# Fitting a nanobody to an SCP2 domain-containing protein

How does a binder cover exposed methionines and aromatic rings when charged side chains lie right beside them? That is the problem posed by this helix-and-loop surface of an SCP2 domain-containing protein from an unclassified bacterium. Nonpolar groups benefit from burial, while charges need water or a partner.

Target sequence: MADLSNVKMEELVKGLSKIAKKDVEGKYSFDVTVFDDAGNESLKCGIVFDNGAVEVRDGESGEDDAVLFHIKKGGVETMKAMQIDGLEAAMRFMFDGSIYTTNPAGAEKWFQIFELGEAALEKALS

Starting nanobody (VHH): QVQLVESGGGLVQAGGTLKLSCAASGSISSLNGMAWYRQAPGKQRELVASILNFGSTYYADSVKGRFTISKDNAENTLYLRMNSLKPEDTAVYYCKALKLLIDYRLDYWGQGTQVTVSS

The two are predicted to dock like this:
């Protein structure tokens, strides 16, 4: 049983392949940056979903159409909330400035290609 | 370069209904989303409801099931239909629009419209 109260962002990202939906077609790429409270980058990675397969790349995805996705406030707790509550949490976070993207329509795909909820988050971390 | 003008506020009895409008003009085709906020006397401005350009919506717990946000793209107007109003909904309601650019974001605010709910 995974401990959801002490989640590291790196572990969550590495576990995304476990919760990728296998029946969703297409290739979707994300350039994710997480900032700490001082405004410095604490994680920067590219995440490529390709017909259910997930690759995590250091730094950037290298994909021309990658969706820029920044977590500006709250770090891993913001990401956890979005993985549990989905687009509803993301909407709240976008309007209060906790997250940022230049492509909200593209960012919504995240919540369509990965399983959501506490059970899914436990699965990613297991 | 985006102007937002709210209307539809007023005095209503508890249990009543109001429909707020926010007319958007200017460079509005590039907006990423719009929202309603409210501010009661002595309190901080709070998010009430929001809608993304592609239709996704959010509601604060205090208004879920009573309020409905919608946008008419042909009229460039954001709406908030408020049902089952309570005295606690008394506030100035503000329209907000969000434009996201590569290196920054722009927030646009309307001037506000007063909603007063009497018991």
């Amino acid at each position: 049983m995974a401990d959801l109260s002490n989640v590291k962002m790196e572990e969550l990202v590495k576990g995304l392949s476990k919760i990728a939906k296998k029946d969703v077609e297409g290739k979707y790429s994300f350039d994710v940056t997480v900032f700490d409270d001082a405004g410095n980058e604490s994680l920067k990675c590219g995440i490529v979903f390709d017909n259910g397969a997930v690759e995590v790349r250091d730094g950037e995805s290298g994909e021309d159409d990658a969706v820029l996705f920044h977590i500006k406030k709250g770090g891993v707790e913001t990401m956890k909330a979005m993985q549990i509550d989905g687009l509803e949490a993301a909407m709240r976070f976008m309007f209060d400035g906790s997250i940022y993207t230049t492509n909200p329509a593209g960012a919504e795909k995240w919540f369509q290609i990965f399983e959501l909820g506490e059970a899914a988050l436990e699965k990613a971390l297991s | 370069q985006v102007q937002l003008v709210e209307s539809g506020g007023g005095l209503v009895q508890a249990g009543g209904t109001l429909k707020l409008s926010c007319a958007a003009s200017g460079s509005i085709s590039s907006l990423n989303g719009m929202a309603w906020y409210r501010q009661a006397p002595g309190k901080q401005r709070e998010l009430v409801a929001s809608i993304l350009n592609f239709g996704s919506t959010y509601y604060a717990d205090s208004v879920k099931g009573r309020f409905t946000i919608s946008k008419d793209n042909a009229e460039n107007t954001l709406y908030l239909r408020m049902n089952s109003l309570k005295p606690e909904d008394t506030a100035v309601y503000y329209c907000k629009a969000l434009k996201l650019l590569i290196d920054y974001r722009l927030d646009y605010w309307g001037q506000g419209t007063q909603v007063t709910v009497s018991s």

All structures and outcomes here are computed predictions, and binding has not been measured. Numbering is sequential along each chain, not by an antibody scheme. Every mutation is in the binder, and each candidate is compared with the parent sequence, the best design so far.

## Candidate 1

What happens when Y58D replaces an aromatic ring in CDR2 with a carboxylate?

Result: Predicted binding is improved, and this becomes the parent sequence. Like the tyrosine, Asp58 packs against target Glu88, Met91 and Arg92, but it adds a salt bridge to Arg92. Binder Leu47, Tyr59 and Asp61 also engage that arginine. These gains appear to outweigh the like charge of nearby Glu88 and a lost backbone hydrogen bond from binder Ile102 to target Tyr100.

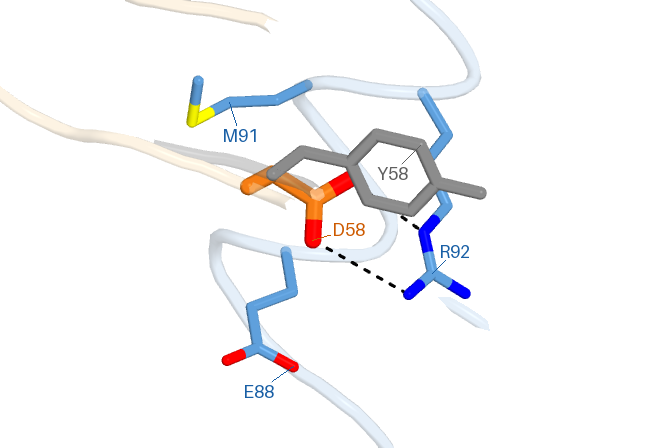
Y58D beside target Glu88, Met91 and Arg92, with the old side chain gray, the new one orange and target residues blue. Only one of the repeated predictions is pictured each time, with dashes for its possible hydrogen bonds; the discussion ignores those that don't recur across predictions.

## Candidate 2

How does I51K + L98S + L100Y, spanning CDR2 and CDR3, fare?

Result: The combination is computed to be strongly unfavorable. In the parent, Leu98 covers target Met94 and Phe95, Leu100 rests on target Tyr100 and Pro104, and Ile51 only grazes the interface. The candidate has no reliable placement. Losing nonpolar surface at binder position 98 is one plausible cause among three mutations.

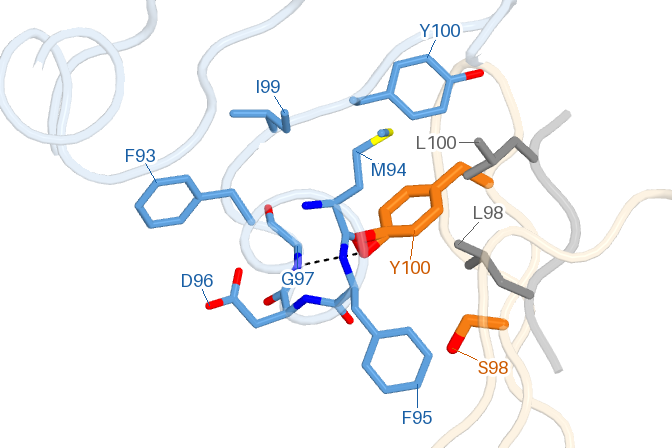
L100Y and L98S near target Met94, Phe95 and Tyr100.

## Candidate 3

What does L98D + L100N, which makes two CDR3 leucines polar, do?

Result: Predicted binding is greatly reduced, with no dependable binding mode. Aspartate and asparagine roughly match leucine in size but are costly to remove from water. They probably suit the nonpolar faces of target Met94, Phe95, Tyr100 and Pro104 poorly.

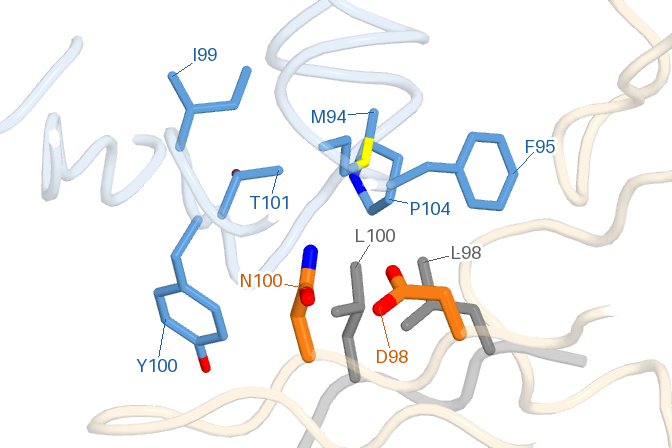
L100N and L98D with target Met94, Phe95, Tyr100 and Pro104.

## Candidate 4

What is the effect of L100F alone, in CDR3?

Result: Predicted binding is essentially unchanged, so the parent stays. The ring keeps leucine's contacts with target Tyr100 and Pro104 and also reaches Met94 and Thr101, while binder Leu52 loses its packing on target Phe95. There is evidently room for a ring, but broader contact brings no clear gain.

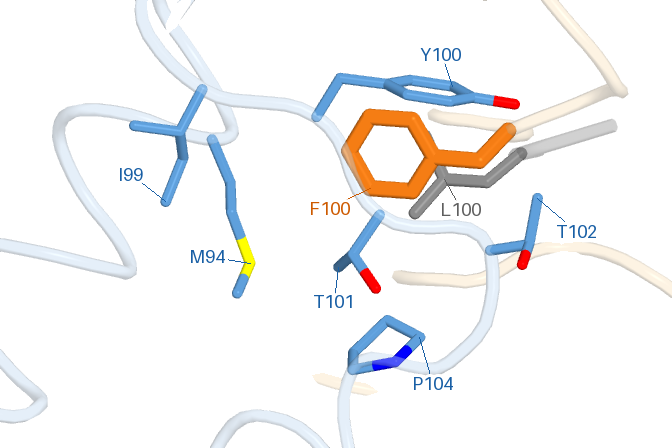
L100F among target Met94, Tyr100, Thr101 and Pro104.

## Candidate 5

How does G33T + T57L, enlarging a residue in both CDR1 and CDR2, turn out?

Result: The pair is predicted to destabilize the complex severely, and its geometry is uncertain. Parent Gly33 just brushes target Phe95, as Thr57 does target Met91. Such light contacts explain little, though a branched side chain in place of glycine could crowd the interface or strain the loop.

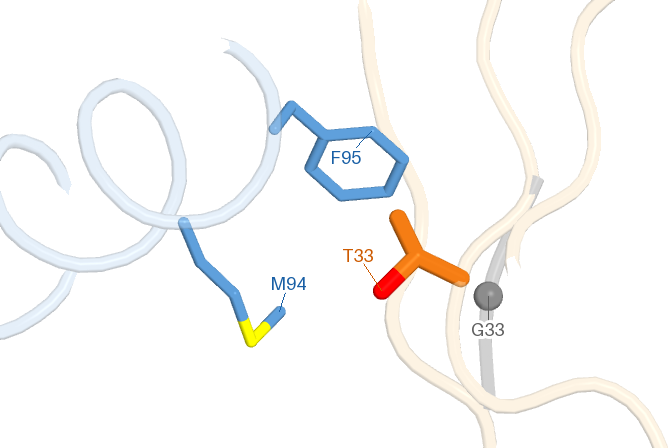
G33T, laid onto the parent's pose, near target Met94 and Phe95.

## Candidate 6

What follows from N32S + L100F + I102P, in CDR1 and CDR3?

Result: This set is computed to be favorable and becomes the parent sequence. Phe100 again spans target Met94, Tyr100, Thr101 and Pro104. Ser32 remains marginal to target Pro104, and Pro102 to target Tyr100 and Thr102, like the residues they replace.

Since L100F alone is neutral, the gain seems to need at least one of the other mutations. Proline may stiffen CDR3, but the contacts offer no explanation.

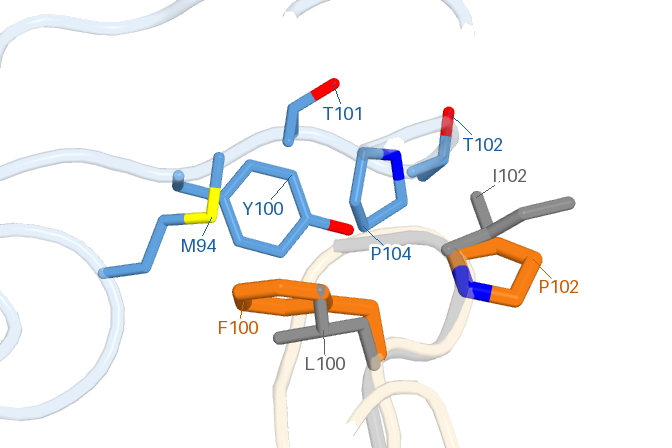
L100F and I102P by target Met94, Tyr100, Thr102 and Pro104.

## Candidate 7

What comes of G33L + L101I, in CDR1 and CDR3?

Result: Predicted binding is reduced. Leu33 packs on target Met91, Met94 and Phe95, and Ile101 preserves the backbone hydrogen bond to target Tyr100. However, binder Leu52 trades target Met94 for Leu87, and binder Phe54 loses target Pro104 and Glu108. The added bulk may displace CDR2 packing.

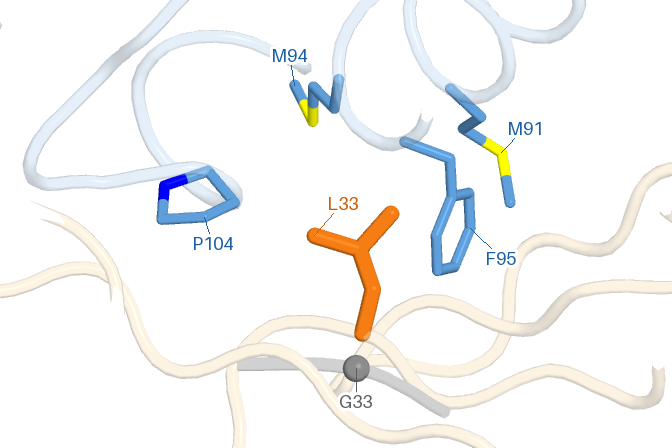
G33L facing target Met91, Met94, Phe95 and Pro104.

## Candidate 8

How does A35T + F54G + L98V, with a mutation in each CDR, compare?

Result: It is computed to be highly unfavorable. Thr35 hardly meets target Phe95, which Ala35 packs against, although Val98 still reaches it. Gly54 gives up the ring's contacts with target Pro104, Ala105 and Glu108. Binder Leu52 gains Glu108, but binder Leu47 and Asp61 let go of target Arg92. With losses so scattered, no single mutation can be blamed.

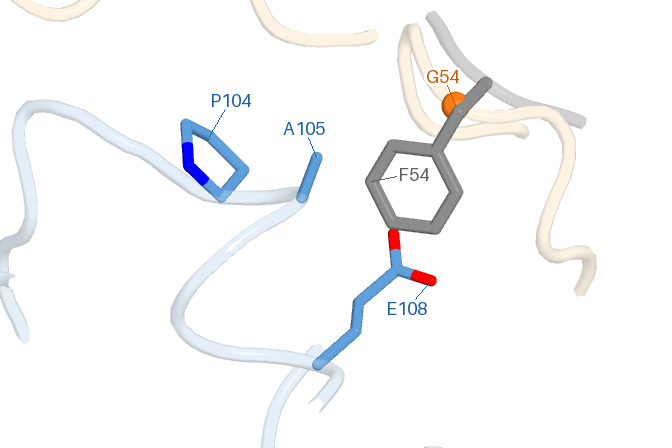
F54G opposite target Pro104, Ala105 and Glu108.

## Candidate 9

What does L52G + T57D + F100W do across CDR2 and CDR3?

Result: Predicted binding is sharply reduced, and no trustworthy arrangement emerges. Glycine removes the leucine that covers target Met91 and Met94, aspartate brings a charge near Met91, and tryptophan may be too large for the space by target Tyr100 and Pro104. Any of these could contribute.

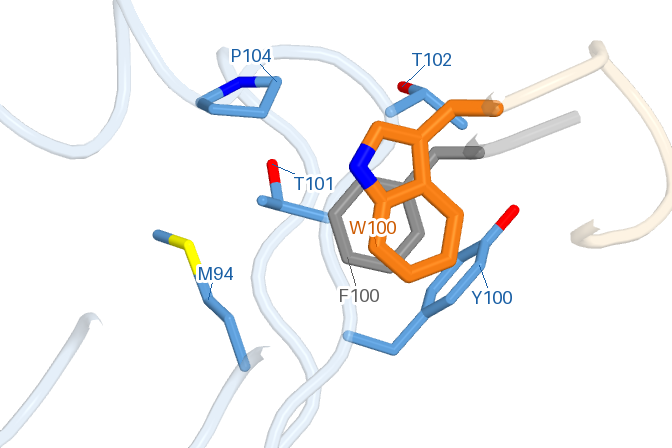
F100W, laid onto the parent's pose, with target Met94, Tyr100 and Pro104.

## Candidate 10

What is the outcome of F54G + Y104E, replacing aromatic residues in CDR2 and CDR3?

Result: The pair is predicted to stabilize the complex and is carried forward as the parent sequence. Gly54 makes no lasting contact, binder Leu52 picks up target Glu108, and binder Asp61 loses its salt bridge to target Arg92. Binder Glu104, like the tyrosine before it, only skims target Tyr100.

These contacts do not account for the gain. They do show that the ring at position 54 is dispensable here, which shifts suspicion in candidate 8 toward A35T and L98V.

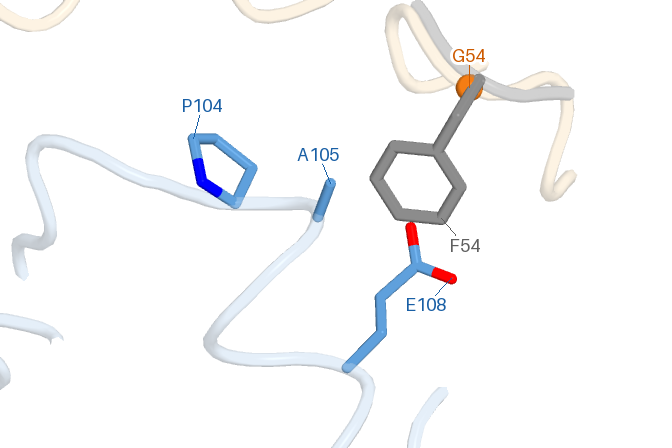
F54G alongside target Pro104, Ala105 and Glu108.

## Candidate 11

How does G33W + A35Y + F100L, in CDR1 and CDR3, perform?

Result: The effect is computed to be very unfavorable, leaving the binder without a credible position. Leucine already serves at binder position 100 in earlier parents. The likelier problem is two large rings replacing Gly33 and Ala35, both close to target Phe95.

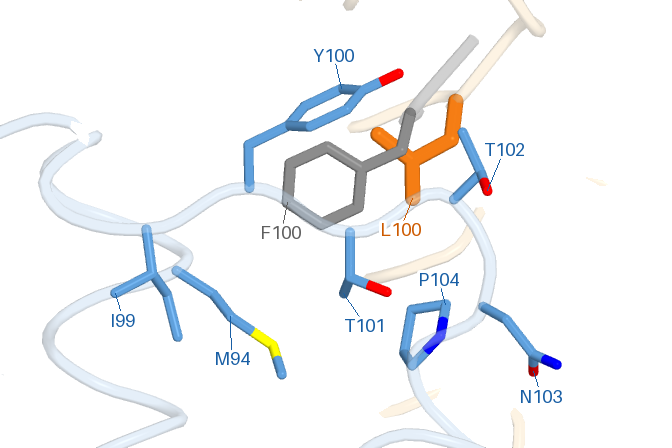
F100L, laid onto the parent's pose, near target Met94, Tyr100 and Pro104.

## Candidate 12

What changes when R105S shortens a CDR3 side chain and removes its charge?

Result: Predicted binding stays about the same, and the parent is retained. Arg105 hydrogen-bonds to the backbone of target Met94 and Phe95, whereas serine merely grazes target Tyr100. Those bonds apparently add little, perhaps because water can satisfy the same groups.

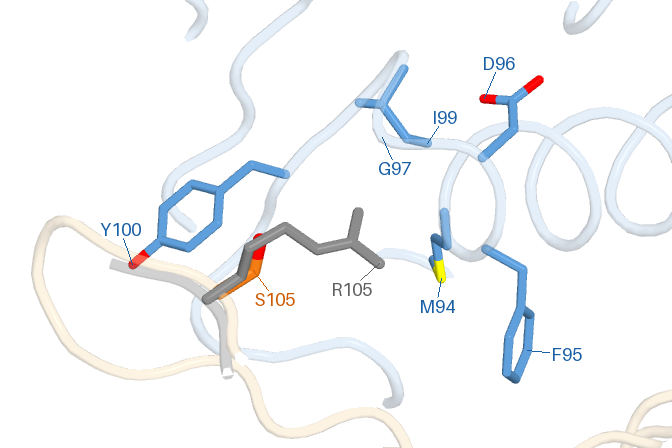
R105S near target Met94, Phe95 and Tyr100.

## Candidate 13

Where does G33Y + T57M + F100M, involving all three CDRs, lead?

Result: Predicted binding is much reduced, and the docking is unreliable. Tyrosine adds bulk beside target Phe95, one methionine lengthens a side chain near target Met91, and the other replaces the ring against target Tyr100 and Pro104. Crowding at binder position 33 would fit the earlier candidates, but is not isolated.

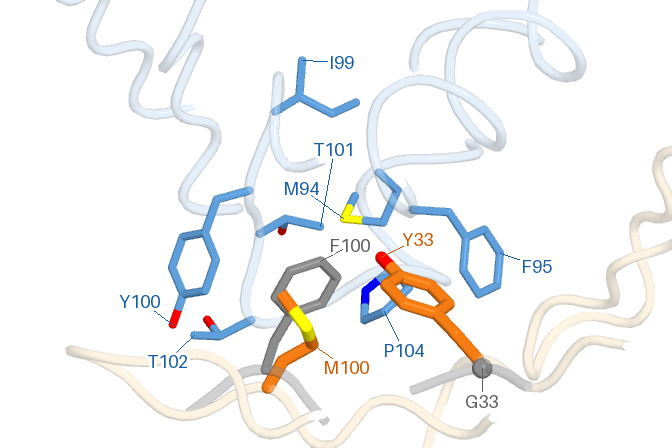
F100M and G33Y with target Met94, Phe95, Tyr100 and Pro104.

## Candidate 14

What does G33N + L98F + R105D bring about in CDR1 and CDR3?

Result: These mutations are predicted to destabilize the complex greatly, with no convincing fit. All three parent residues adjoin target Phe95. Asparagine and phenylalanine may overfill that space, and aspartate cannot donate arginine's hydrogen bonds and may be repelled by target Asp96.

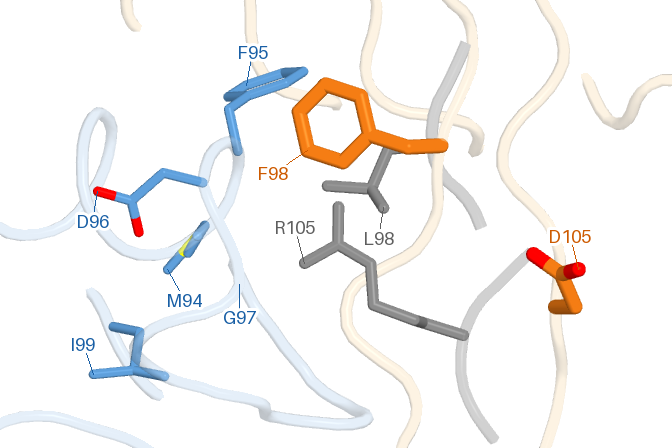
R105D and L98F, laid onto the parent's pose, by target Met94, Phe95 and Asp96.

## Candidate 15

How does S50F + R105I, adding nonpolar groups to CDR2 and CDR3, fare?

Result: Predicted binding is heavily reduced, and the complex is poorly defined. Isoleucine forfeits the hydrogen bonds to the target backbone, but so does the tolerated R105S. That points tentatively to S50F, since serine already packs against target Phe95 and a ring may not fit.

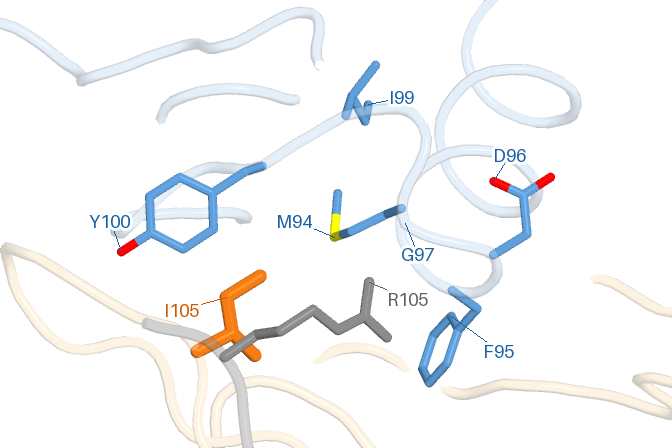
R105I near target Met94, Phe95 and Asp96.

## Candidate 16

What happens with L52R + T57M + F100Q, in CDR2 and CDR3?

Result: The set is computed to be markedly unfavorable and yields no reliable structure of the complex. Although arginine could pair with target Glu108, it replaces a leucine that also covers Met91 and Met94. Glutamine likewise puts a polar group against target Tyr100 and Pro104. Both probably weaken nonpolar packing, while the part played by T57M is unknown.

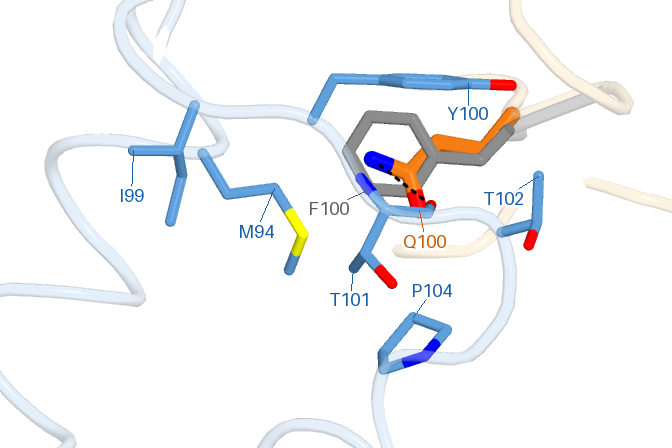
F100Q among target Met94, Tyr100, Thr101 and Pro104.

## Candidate 17

What is the effect of G33L + L52G + P102S, which swaps a glycine and a leucine and replaces a CDR3 proline?

Result: Predicted binding is greatly reduced. Leu33 packs on target Met91, Met94 and Phe95, while Gly52 keeps only a faint touch on Met91. Ser102 gains a backbone hydrogen bond to target Tyr100, and binder Lys96 packs on target Phe95, but binder Ser56 loses its hydrogen bond to target Glu108. Covering the methionines from CDR1 apparently cannot replace Leu52, though losing the proline may also matter.

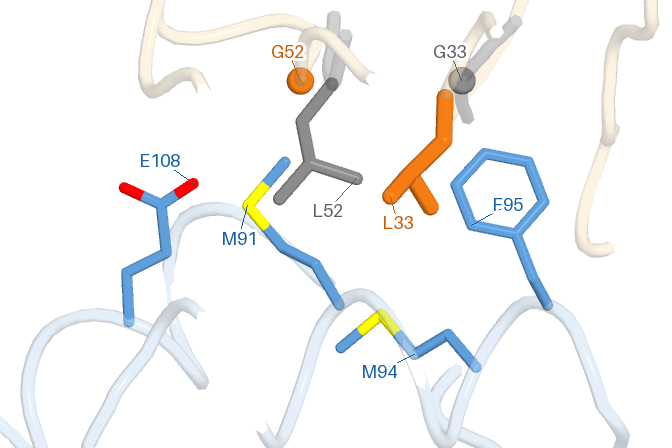
L52G and G33L with target Met91, Met94, Phe95 and Glu108.

## The final design

Candidate 10 is the best overall, carrying N32S + F54G + Y58D + L100F + I102P + Y104E. Its predicted binding is greatly improved over the start, and its interface is modelled with confidence.

Final sequence: QVQLVESGGGLVQAGGTLKLSCAASGSISSLSGMAWYRQAPGKQRELVASILNGGSTDYADSVKGRFTISKDNAENTLYLRMNSLKPEDTAVYYCKALKFLPDERLDYWGQGTQVTVSS

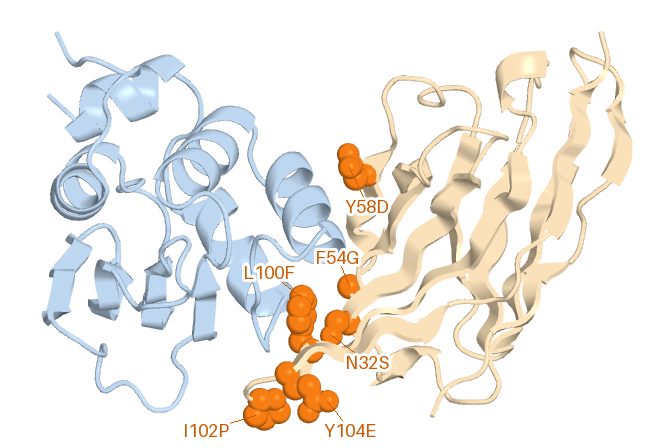
The final complex, with the target pale blue, the binder pale orange and side chains that differ from the start as orange spheres.

## What this target wants

The predictions favor nonpolar cover for target Met91, Met94 and Phe95, supplied by binder Leu52 and Leu98, with small residues at 33, 35 and 50 around Phe95. Binder position 100 takes leucine or phenylalanine against target Tyr100 and Pro104.

Among polar contacts, the clearest predicted gain is an aspartate at binder position 58, paired with target Arg92. The final model also links binder Lys64 to target Glu88, Ser56 to target Glu108, Lys96 to the backbone of target Phe95, and the CDR3 backbone at 101 and 103 to target Tyr100, though their individual worth is untested. Binder Phe54 and Arg105 appear dispensable.

The predictions argue against bulk at binder positions 33, 35 and 50, polar residues at 52, 98 and 100, and shrinking Leu52 or Leu98. These warnings come from combined mutations, so they describe patterns rather than isolated effects.